# Reading a binding surface on an Aha1-like protein

## The tyrosine and its neighbors

One tyrosine stands out on this surface: it lies on a strand, and several residues from a designed mini-protein crowd around it. The target is an Activator of Hsp90 ATPase homolog 1-like protein from the Chryseobacterium group. Every structure here is a computed model, and every outcome rests on how well an interface is predicted to score, not on a measured affinity.

Target sequence: METIKIDITILAPASKVWELYTQSAHIAKWNVVDNRWKCGASNVDFREGGEFKNTMSLKDGSYSFDYAGTFESIVPGQKIIYRTKDGRTVVVDFETIDPTTTRISQDIEPDKLNSFESQRQEYYNILNNFHKYVENH

Starting binder: SKREEIKKKLKQKIKVFKRAMKKFGVSDEEFYRYIRDLFEDFGFDYDGDDDDDDFDDFDDDDDDDDKTSASMPILHMYDEIAEVLKQLQ

Folding the sequences together gives this model.
């Protein structure tokens, strides 16, 4: 079964990348596909077995939905495995390249409704928004 | 009746989703195709009044999707409608 594999190298220490990726106040700022959207709320119980729920809302207020799941495994500063509410597994890896450079990688089980490339592009756009967010914080 | 309440809720959800999906570049034709497929998966016929289909079949299948940034909203729509359809089975 083929999974979506994306990564980005970020000029920031791994501890900073980890903090900005995992805290709900930060997630609410970067976790969007494009500028029509905002993350209106992020609720994260960041522990193994903990749940997360990120509410994605159009800025004009006309539509929203929840992206939710459960953390299955957390290796602090290195790896997060979570499972979406619809049962898909996502693996997130944080690799220290050097003290000021971190590679974040994602291995994402695709849904069965949407094309592989459409999903890959959406996940990559979000990861790239995260990259830009880290650069400005 | 409870079944009638569920059908009314379903019709309202479909109207809301149609409007939202249009904002994401999902045409009315594509939208109703998603809806018909979903109804079929649960053993129902969707009999919406909007299925005007006199289109010639020369269109390439370009549902591959580089053209849409709507995967997560579409997945959410399917999940929401599927939950309601389960109540009718």

That tyrosine is the target's Tyr63. In the starting model, the binder's helix 1 brings Phe17, Ala20 and Phe24 against it. Lys23, on the same helix, forms a salt bridge with the target's Asp60. The binder's helix 3 covers the target's Trp37 and Phe65 with Met72 and Pro73, reaches Leu113 with Leu75, and hydrogen-bonds around Asn114 and Glu122 through Ser71.

Each mutant below is compared with the baseline, the best design so far, and replaces it only if it ranks better.

## The acidic loop and helix 1

Flagging the binder's loop swaps Asp63 to Ser and Asp66 to Asn — probably indistinguishable from the baseline. Neither the old nor the new side chains keep a steady contact with the target, which likely explains why removing two negative charges changes so little.

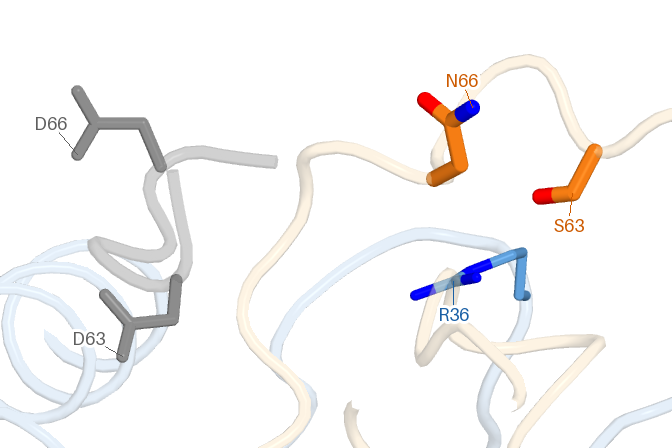
Asp63 to Ser and Asp66 to Asn near the target's Arg36, with old side chains gray, new ones orange, target residues blue, and the old binder laid onto the new pose. Here and below, any dashes link polar atoms that lie close in one sampled model; the description keeps to bonds found in a majority of the models.

The way I see it, Phe17 to His with Met21 to Asp, both on helix 1, is a large predicted loss for binding. Phe17 packs against the target's Tyr63 and Met21 grazes it; with both swaps, the model finds no reliable placement. More polar side chains probably suit this aromatic neighbor poorly, though the pair cannot be separated.

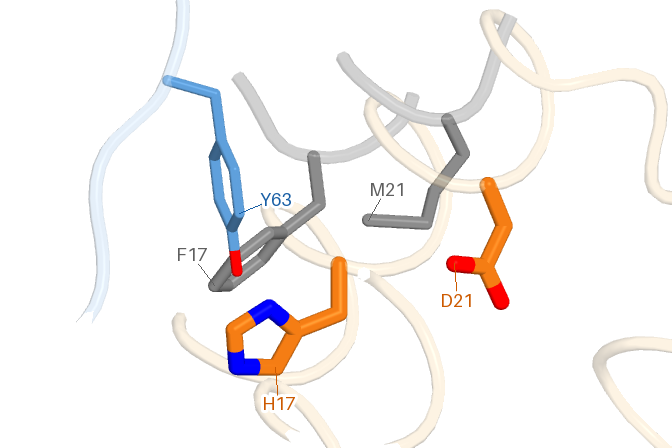
Phe17 to His and Met21 to Asp beside the target's Tyr63.

Looking at Phe58 to Trp, in the binder's loop, the predicted verdict is neutral. Neither aromatic ring holds a steady contact with the target, so the extra size probably has nothing to act on.

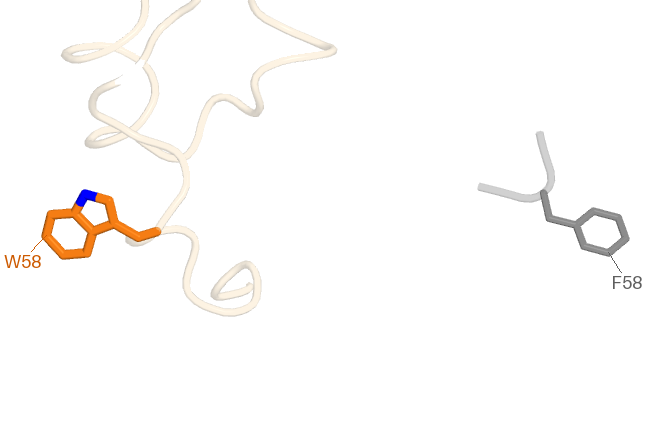
Phe58 to Trp, with the old binder laid onto the new pose and no target residue close enough to be drawn.

Flagging Gln12 to Glu, on helix 1 — probably indistinguishable from the baseline. Position 12 makes no steady target contact with either side chain. Elsewhere, Lys23 loses its backbone hydrogen bond to the target's Arg36, apparently at little cost.

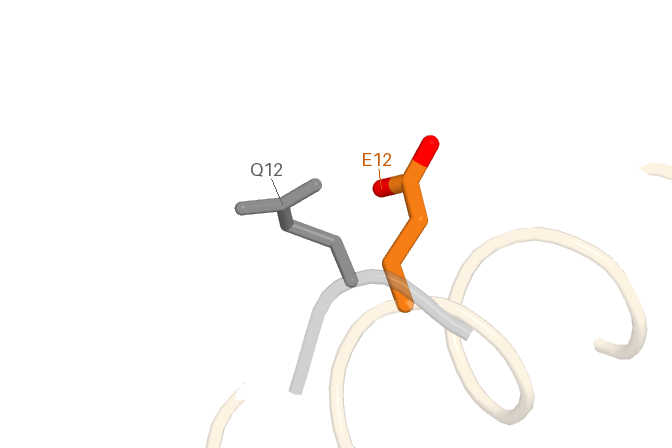
Gln12 to Glu, with no target residue close enough to be drawn.

## Helix 3 meets the middle of helix 1

The way I see it, Ile74 to Phe, on helix 3, is a large predicted loss for binding. Ile74 only grazes the target's Asn114, yet the mutant has no dependable modelled pose. The larger aromatic side chain may not fit here, but so slight a starting contact doesn't explain the size of the drop.

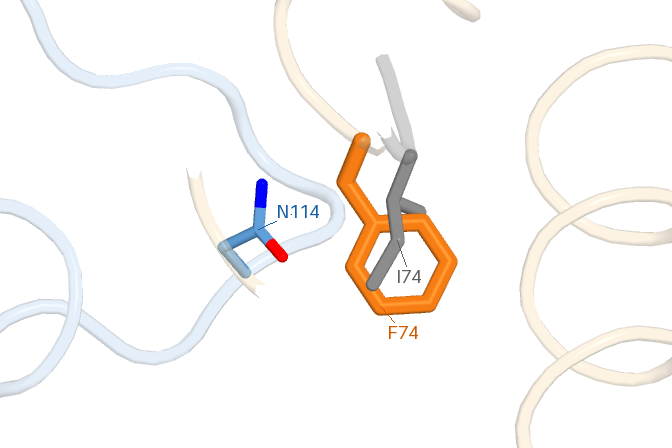
Ile74 to Phe near the target's Asn114.

Looking at Ala20 to Leu, on helix 1, the predicted verdict is strongly favorable. Both side chains pack against the target's Tyr63, but leucine offers more hydrophobic surface, a likely source of the gain. Helix 3 shifts its contacts too: Met72 now packs on the target's Tyr67 and Met77 on Tyr63, while Phe24 loses its packing on Trp37 and Leu58. Leu20 is carried forward in the new baseline.

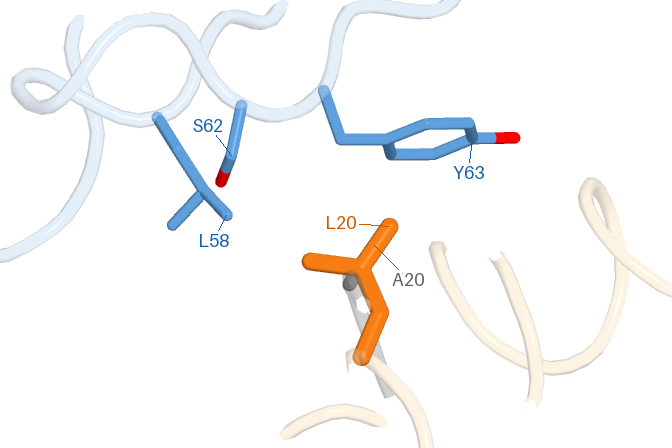
Ala20 to Leu with the target's Leu58, Ser62 and Tyr63.

Flagging Leu20 to Val with Ile74 to Ala — probably much looser than the baseline. Leu20 packs on the target's Tyr63, and Ile74 lightly touches Leu113 and Asn114. Both swaps shrink a hydrophobic side chain, which may leave the helices poorly supported; no trustworthy pose emerges, and the two effects remain entangled.

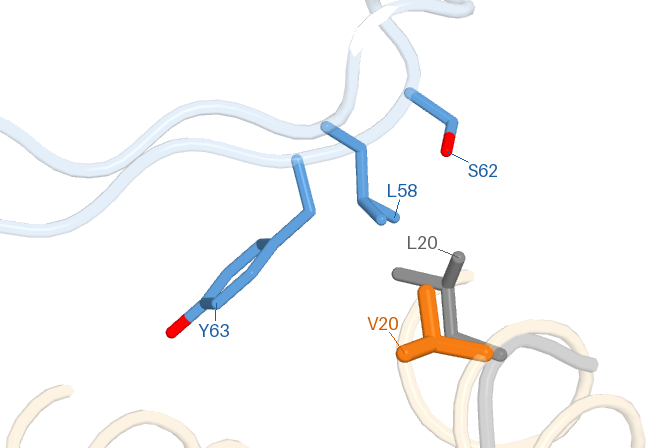
Leu20 to Val near the target's Leu58, Ser62 and Tyr63, with the mutant laid onto the earlier design's pose.

## Helix 3 along the Asn114 to Glu122 edge

The way I see it, Ser71 to Asn is a predicted loss for binding. Position 71 keeps its backbone hydrogen bonds to the target's Asn114 and Glu122. Asparagine's side chain also packs more widely and hydrogen-bonds to Ser118, replacing serine's side-chain bond to Glu122. These local contacts look richer, so they don't explain the loss; Met72 does give up its packing on Tyr67.

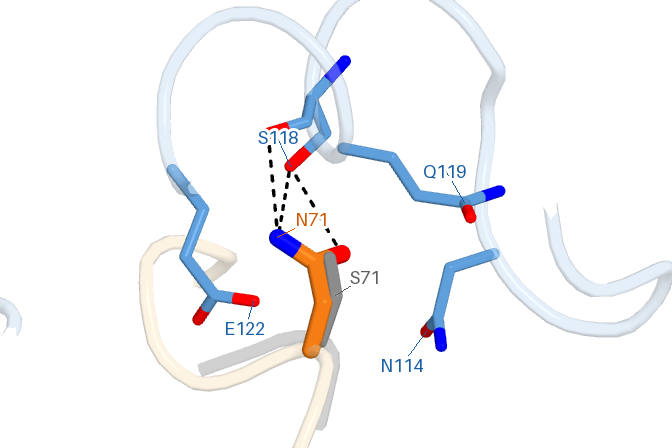
Ser71 to Asn with the target's Asn114, Ser118, Gln119 and Glu122.

Looking at Ser71 to Lys with Leu75 to Phe, the predicted verdict is strongly unfavorable. Lys71 packs near the target's Glu122 but loses serine's side-chain hydrogen bond to it. Phe75 packs on the acidic Asp86 and Asp111, giving up Leu75's contact with Leu113. That lost hydrophobic match may hurt, but neither swap is isolated.

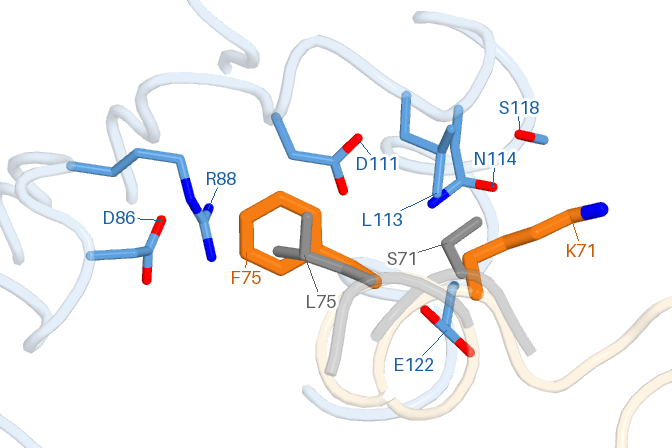
Ser71 to Lys and Leu75 to Phe among the target's Asp86, Arg88, Asp111, Leu113, Asn114, Ser118 and Glu122.

Flagging Ile74 to Val with Met77 to Trp — probably much looser than the baseline. Ile74 brushes the target's Leu113 and Asn114, while Met77 packs on Tyr63. The mutant settles into no credible pose; tryptophan's bulk is a plausible problem, but valine's share is unknown.

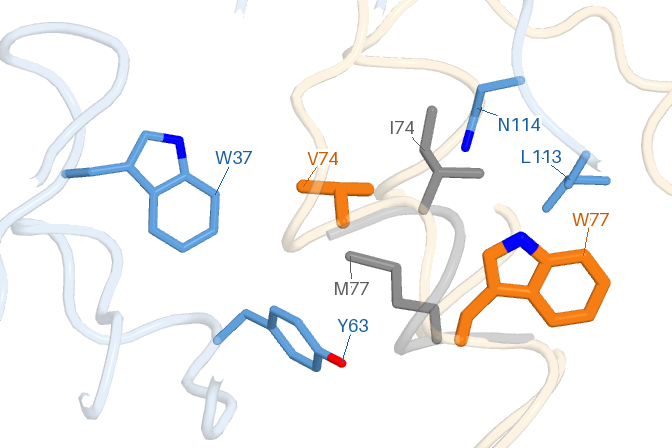
Ile74 to Val and Met77 to Trp near the target's Trp37, Tyr63, Leu113 and Asn114, with the mutant laid onto the earlier design's pose.

The way I see it, Ser71 to Arg with Glu80 to Gln is a large predicted loss for binding. Arg71 keeps the backbone hydrogen bonds and the packing on the target's Asn114, but not the side-chain bond to Glu122. Gln80 merely grazes Tyr63, where Glu80 hydrogen-bonds to it. Less polar pairing at both positions may contribute.

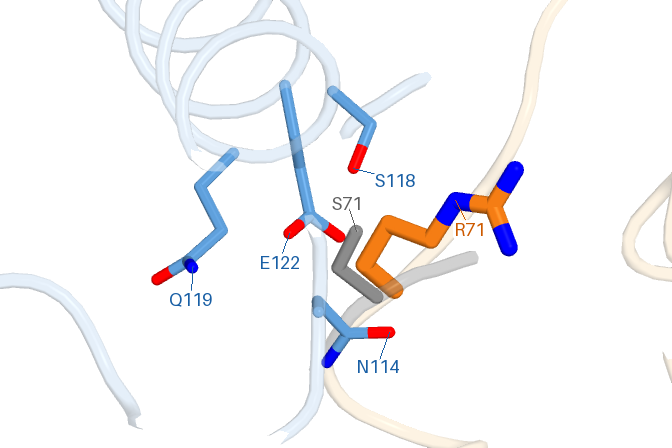
Ser71 to Arg with the target's Asn114, Ser118, Gln119 and Glu122.

Looking at Ser71 to Asn with Leu75 to Asn, the predicted verdict is unfavorable. Asn71 again hydrogen-bonds to the target's Ser118. Asn75 gains a hydrogen bond to Asp86 but loses Leu75's packing on Leu113, perhaps a poor trade for a hydrophobic neighbor. Since Ser71 to Asn alone already ranks worse against this baseline, Asn75's own effect is unclear.

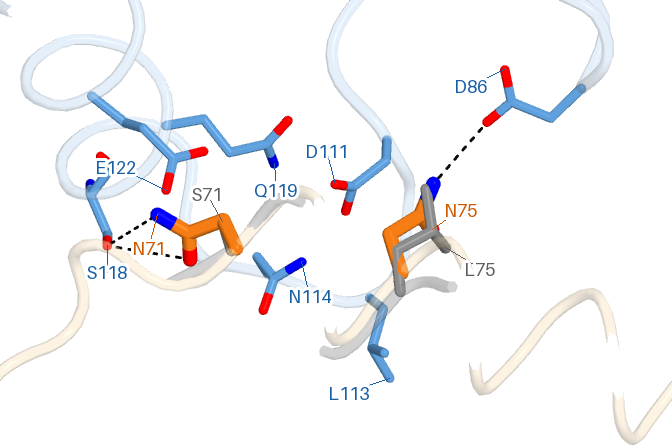
Ser71 to Asn and Leu75 to Asn near the target's Asp86, Asp111, Leu113, Asn114, Ser118, Gln119 and Glu122.

## Around Trp37 and Tyr63

Flagging Phe24 to Tyr, on helix 1 — probably looser than the baseline. Phe24 lightly touches the target's Arg36, Trp37 and Leu58. Tyr24 packs on Arg36 and hydrogen-bonds to Asp34 and Trp37, but no longer touches Leu58. The added polarity probably suits this partly hydrophobic patch less well, despite the new bonds.

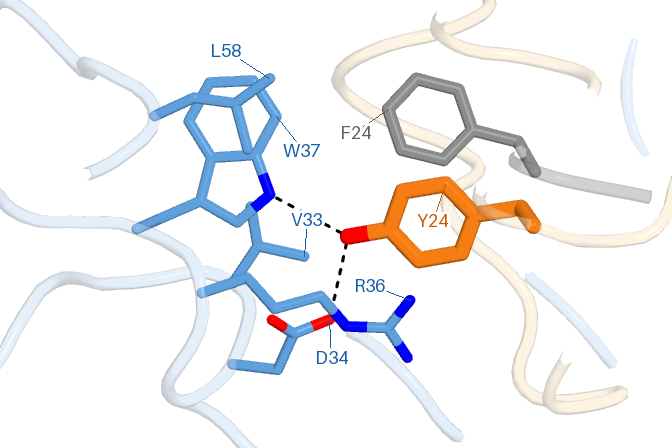
Phe24 to Tyr with the target's Val33, Asp34, Arg36, Trp37 and Leu58.

The way I see it, Leu20 to Trp with Glu80 to Pro is a large predicted loss for binding. Leu20 packs on the target's Tyr63 and Glu80 hydrogen-bonds to it; the mutant yields no convincing pose. Tryptophan may be too bulky and proline may disturb helix 3, but the pair leaves the cause open.

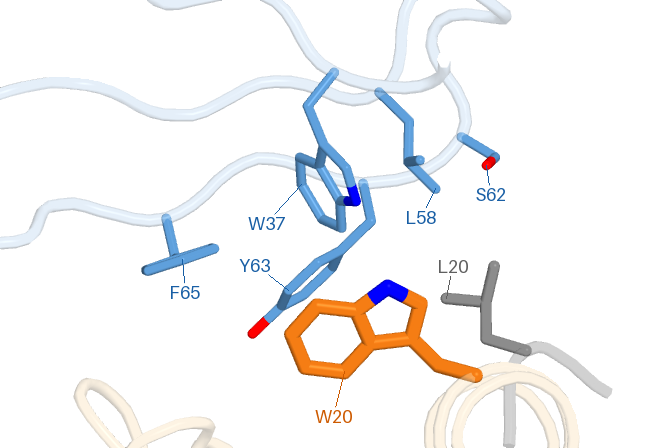
Leu20 to Trp near the target's Trp37, Leu58, Ser62, Tyr63 and Phe65, with the mutant laid onto the earlier design's pose.

Looking at Pro73 to Leu, on helix 3, the predicted verdict is neutral. Pro73 packs on the target's Trp37 and Phe65; Leu73 packs on Trp37 and Tyr63. Trading one hydrophobic, aromatic-facing contact for another plausibly evens out.

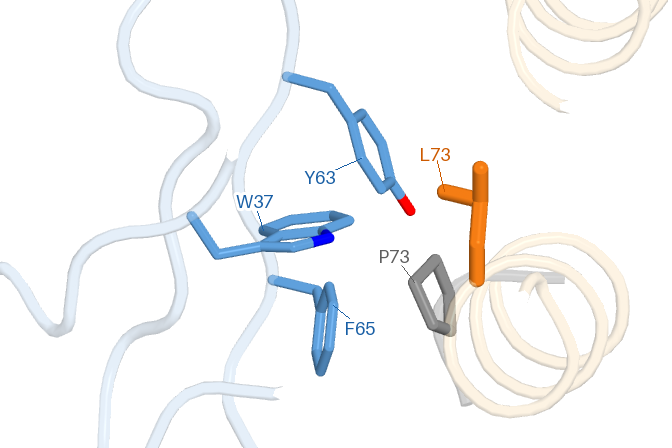
Pro73 to Leu with the target's Trp37, Tyr63 and Phe65.

Flagging Ser69 to Trp with Ser71 to Asn — probably much looser than the baseline. Trp69 packs on the target's Val33 but loses Ser69's backbone hydrogen bond to Arg36 and its packing on Glu122. Asn71 alone brings a smaller loss against this same baseline, so the bulky Trp69 probably adds harm.

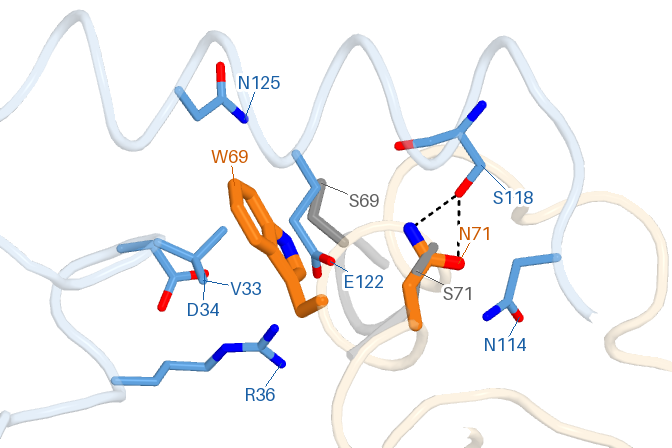
Ser69 to Trp and Ser71 to Asn among the target's Val33, Asp34, Arg36, Asn114, Ser118, Glu122 and Asn125.

## Helix 2, helix 3 and the loop between

The way I see it, Tyr34 to Lys, on helix 2, with Pro73 to Ala, on helix 3, is a predicted gain for binding. Lys34 still packs on the target's Leu113, and Ala73 still packs on Trp37 and Phe65. These preserved contacts don't explain the improvement, and neither swap can claim it alone. Both enter the new baseline.

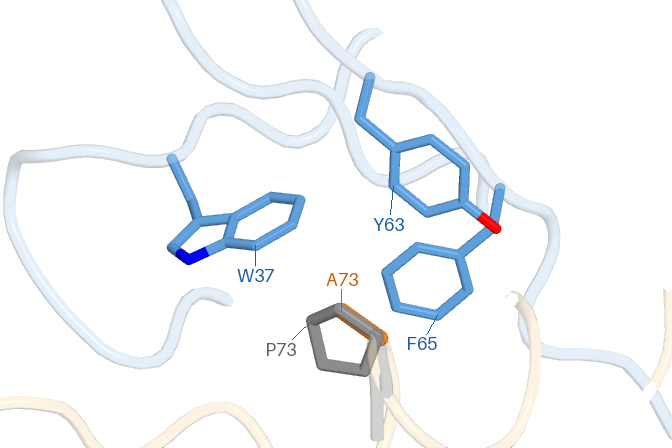
Pro73 to Ala with the target's Trp37, Tyr63 and Phe65.

Looking at Ser71 to Asn with Met77 to Gln, the predicted verdict is favorable. Asn71 hydrogen-bonds to the target's Ser118 through its side chain and packs on Asn114, Ser118 and Glu122. Gln77 keeps packing on Tyr63 and hydrogen-bonds to it. Polar groups suit both spots, yet Asn71 alone ranked worse in an earlier baseline; either Gln77 or the changed background could account for the reversal. Both swaps are carried forward.

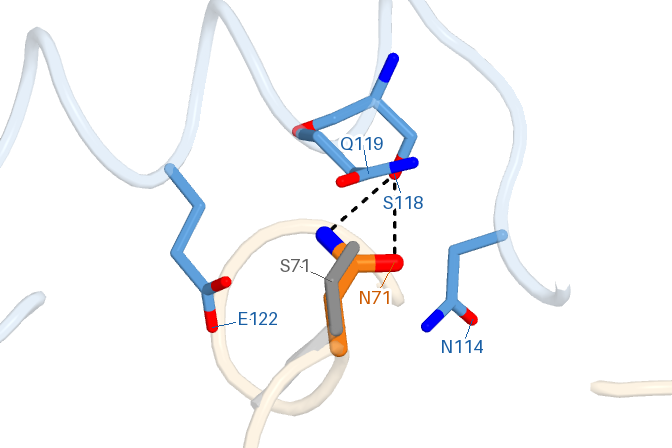
Ser71 to Asn with the target's Asn114, Ser118, Gln119 and Glu122.

Flagging Asp66 to Ala, in the binder's loop, with Thr68 to Val, on helix 3 — probably indistinguishable from the baseline. Ala66 just grazes the target's Arg36. Val68 packs on Gln121 and Glu122, where Thr68 packs on Ser118 and Gln121. Such modest exchanges probably offer little net change, so the baseline stands.

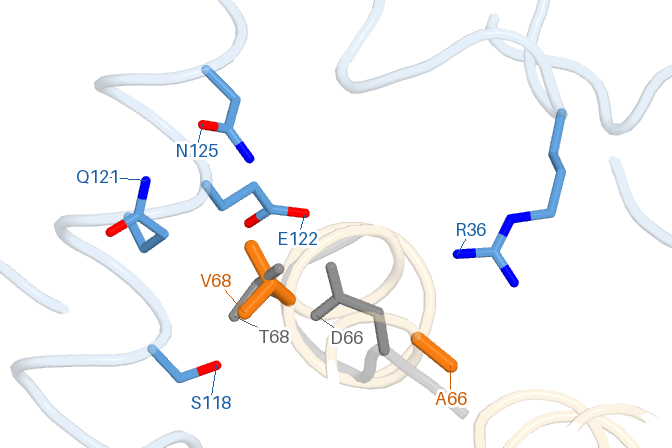
Asp66 to Ala and Thr68 to Val near the target's Arg36, Ser118, Gln121, Glu122 and Asn125.

## The finished design

The overall best carries Leu20, Lys34, Asn71, Ala73 and Gln77, and is predicted to be far better than the start.

Final binder: SKREEIKKKLKQKIKVFKRLMKKFGVSDEEFYRKIRDLFEDFGFDYDGDDDDDDFDDFDDDDDDDDKTSANMAILHQYDEIAEVLKQLQ

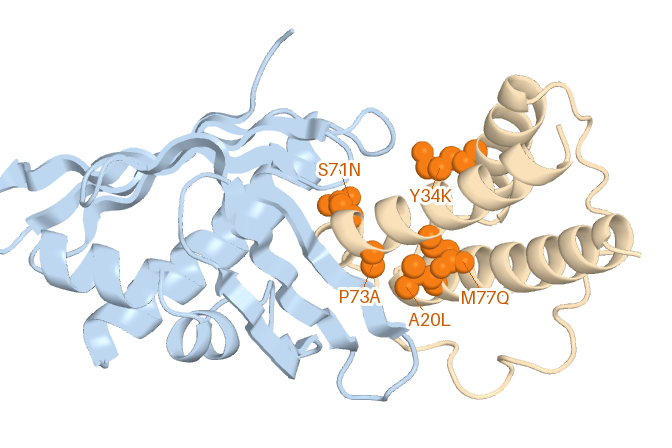
The whole final complex, with the target pale blue, the binder pale orange, and side chains that differ from the start shown as orange spheres.

## What this target wants from a binder

The predictions favor a hydrophobic helix 1 facing the target's Tyr63, Trp37 and Leu58. Leucine at position 20 has the clearest support: it beats alanine on its own, while valine and tryptophan fail only in pairs. Phenylalanine at 24 is favored over tyrosine. Lys23 is worth keeping for its modelled salt bridge with Asp60, though it is never varied.

On helix 3, position 71 needs a polar side chain near Asn114, Ser118 and Glu122. Asparagine works in the final background but not in the earlier one; lysine and arginine appear only in losing pairs. Position 73 tolerates proline or leucine, and alanine joins a winning pair. Glutamine at 77 can both pack on and hydrogen-bond to Tyr63, though its separate benefit is untested.

Leu75 suits Leu113, but its replacements are never tested alone. Lys34 also reaches Leu113, with its individual contribution equally unresolved. Ile74 deserves caution: phenylalanine fails alone, and smaller replacements fail in company. Bulky tryptophan at 20, 69 or 77 is best avoided, with the same reservation about paired swaps. Positions 12, 58, 63 and 66, largely away from the target, offer little predicted leverage in the changes tried.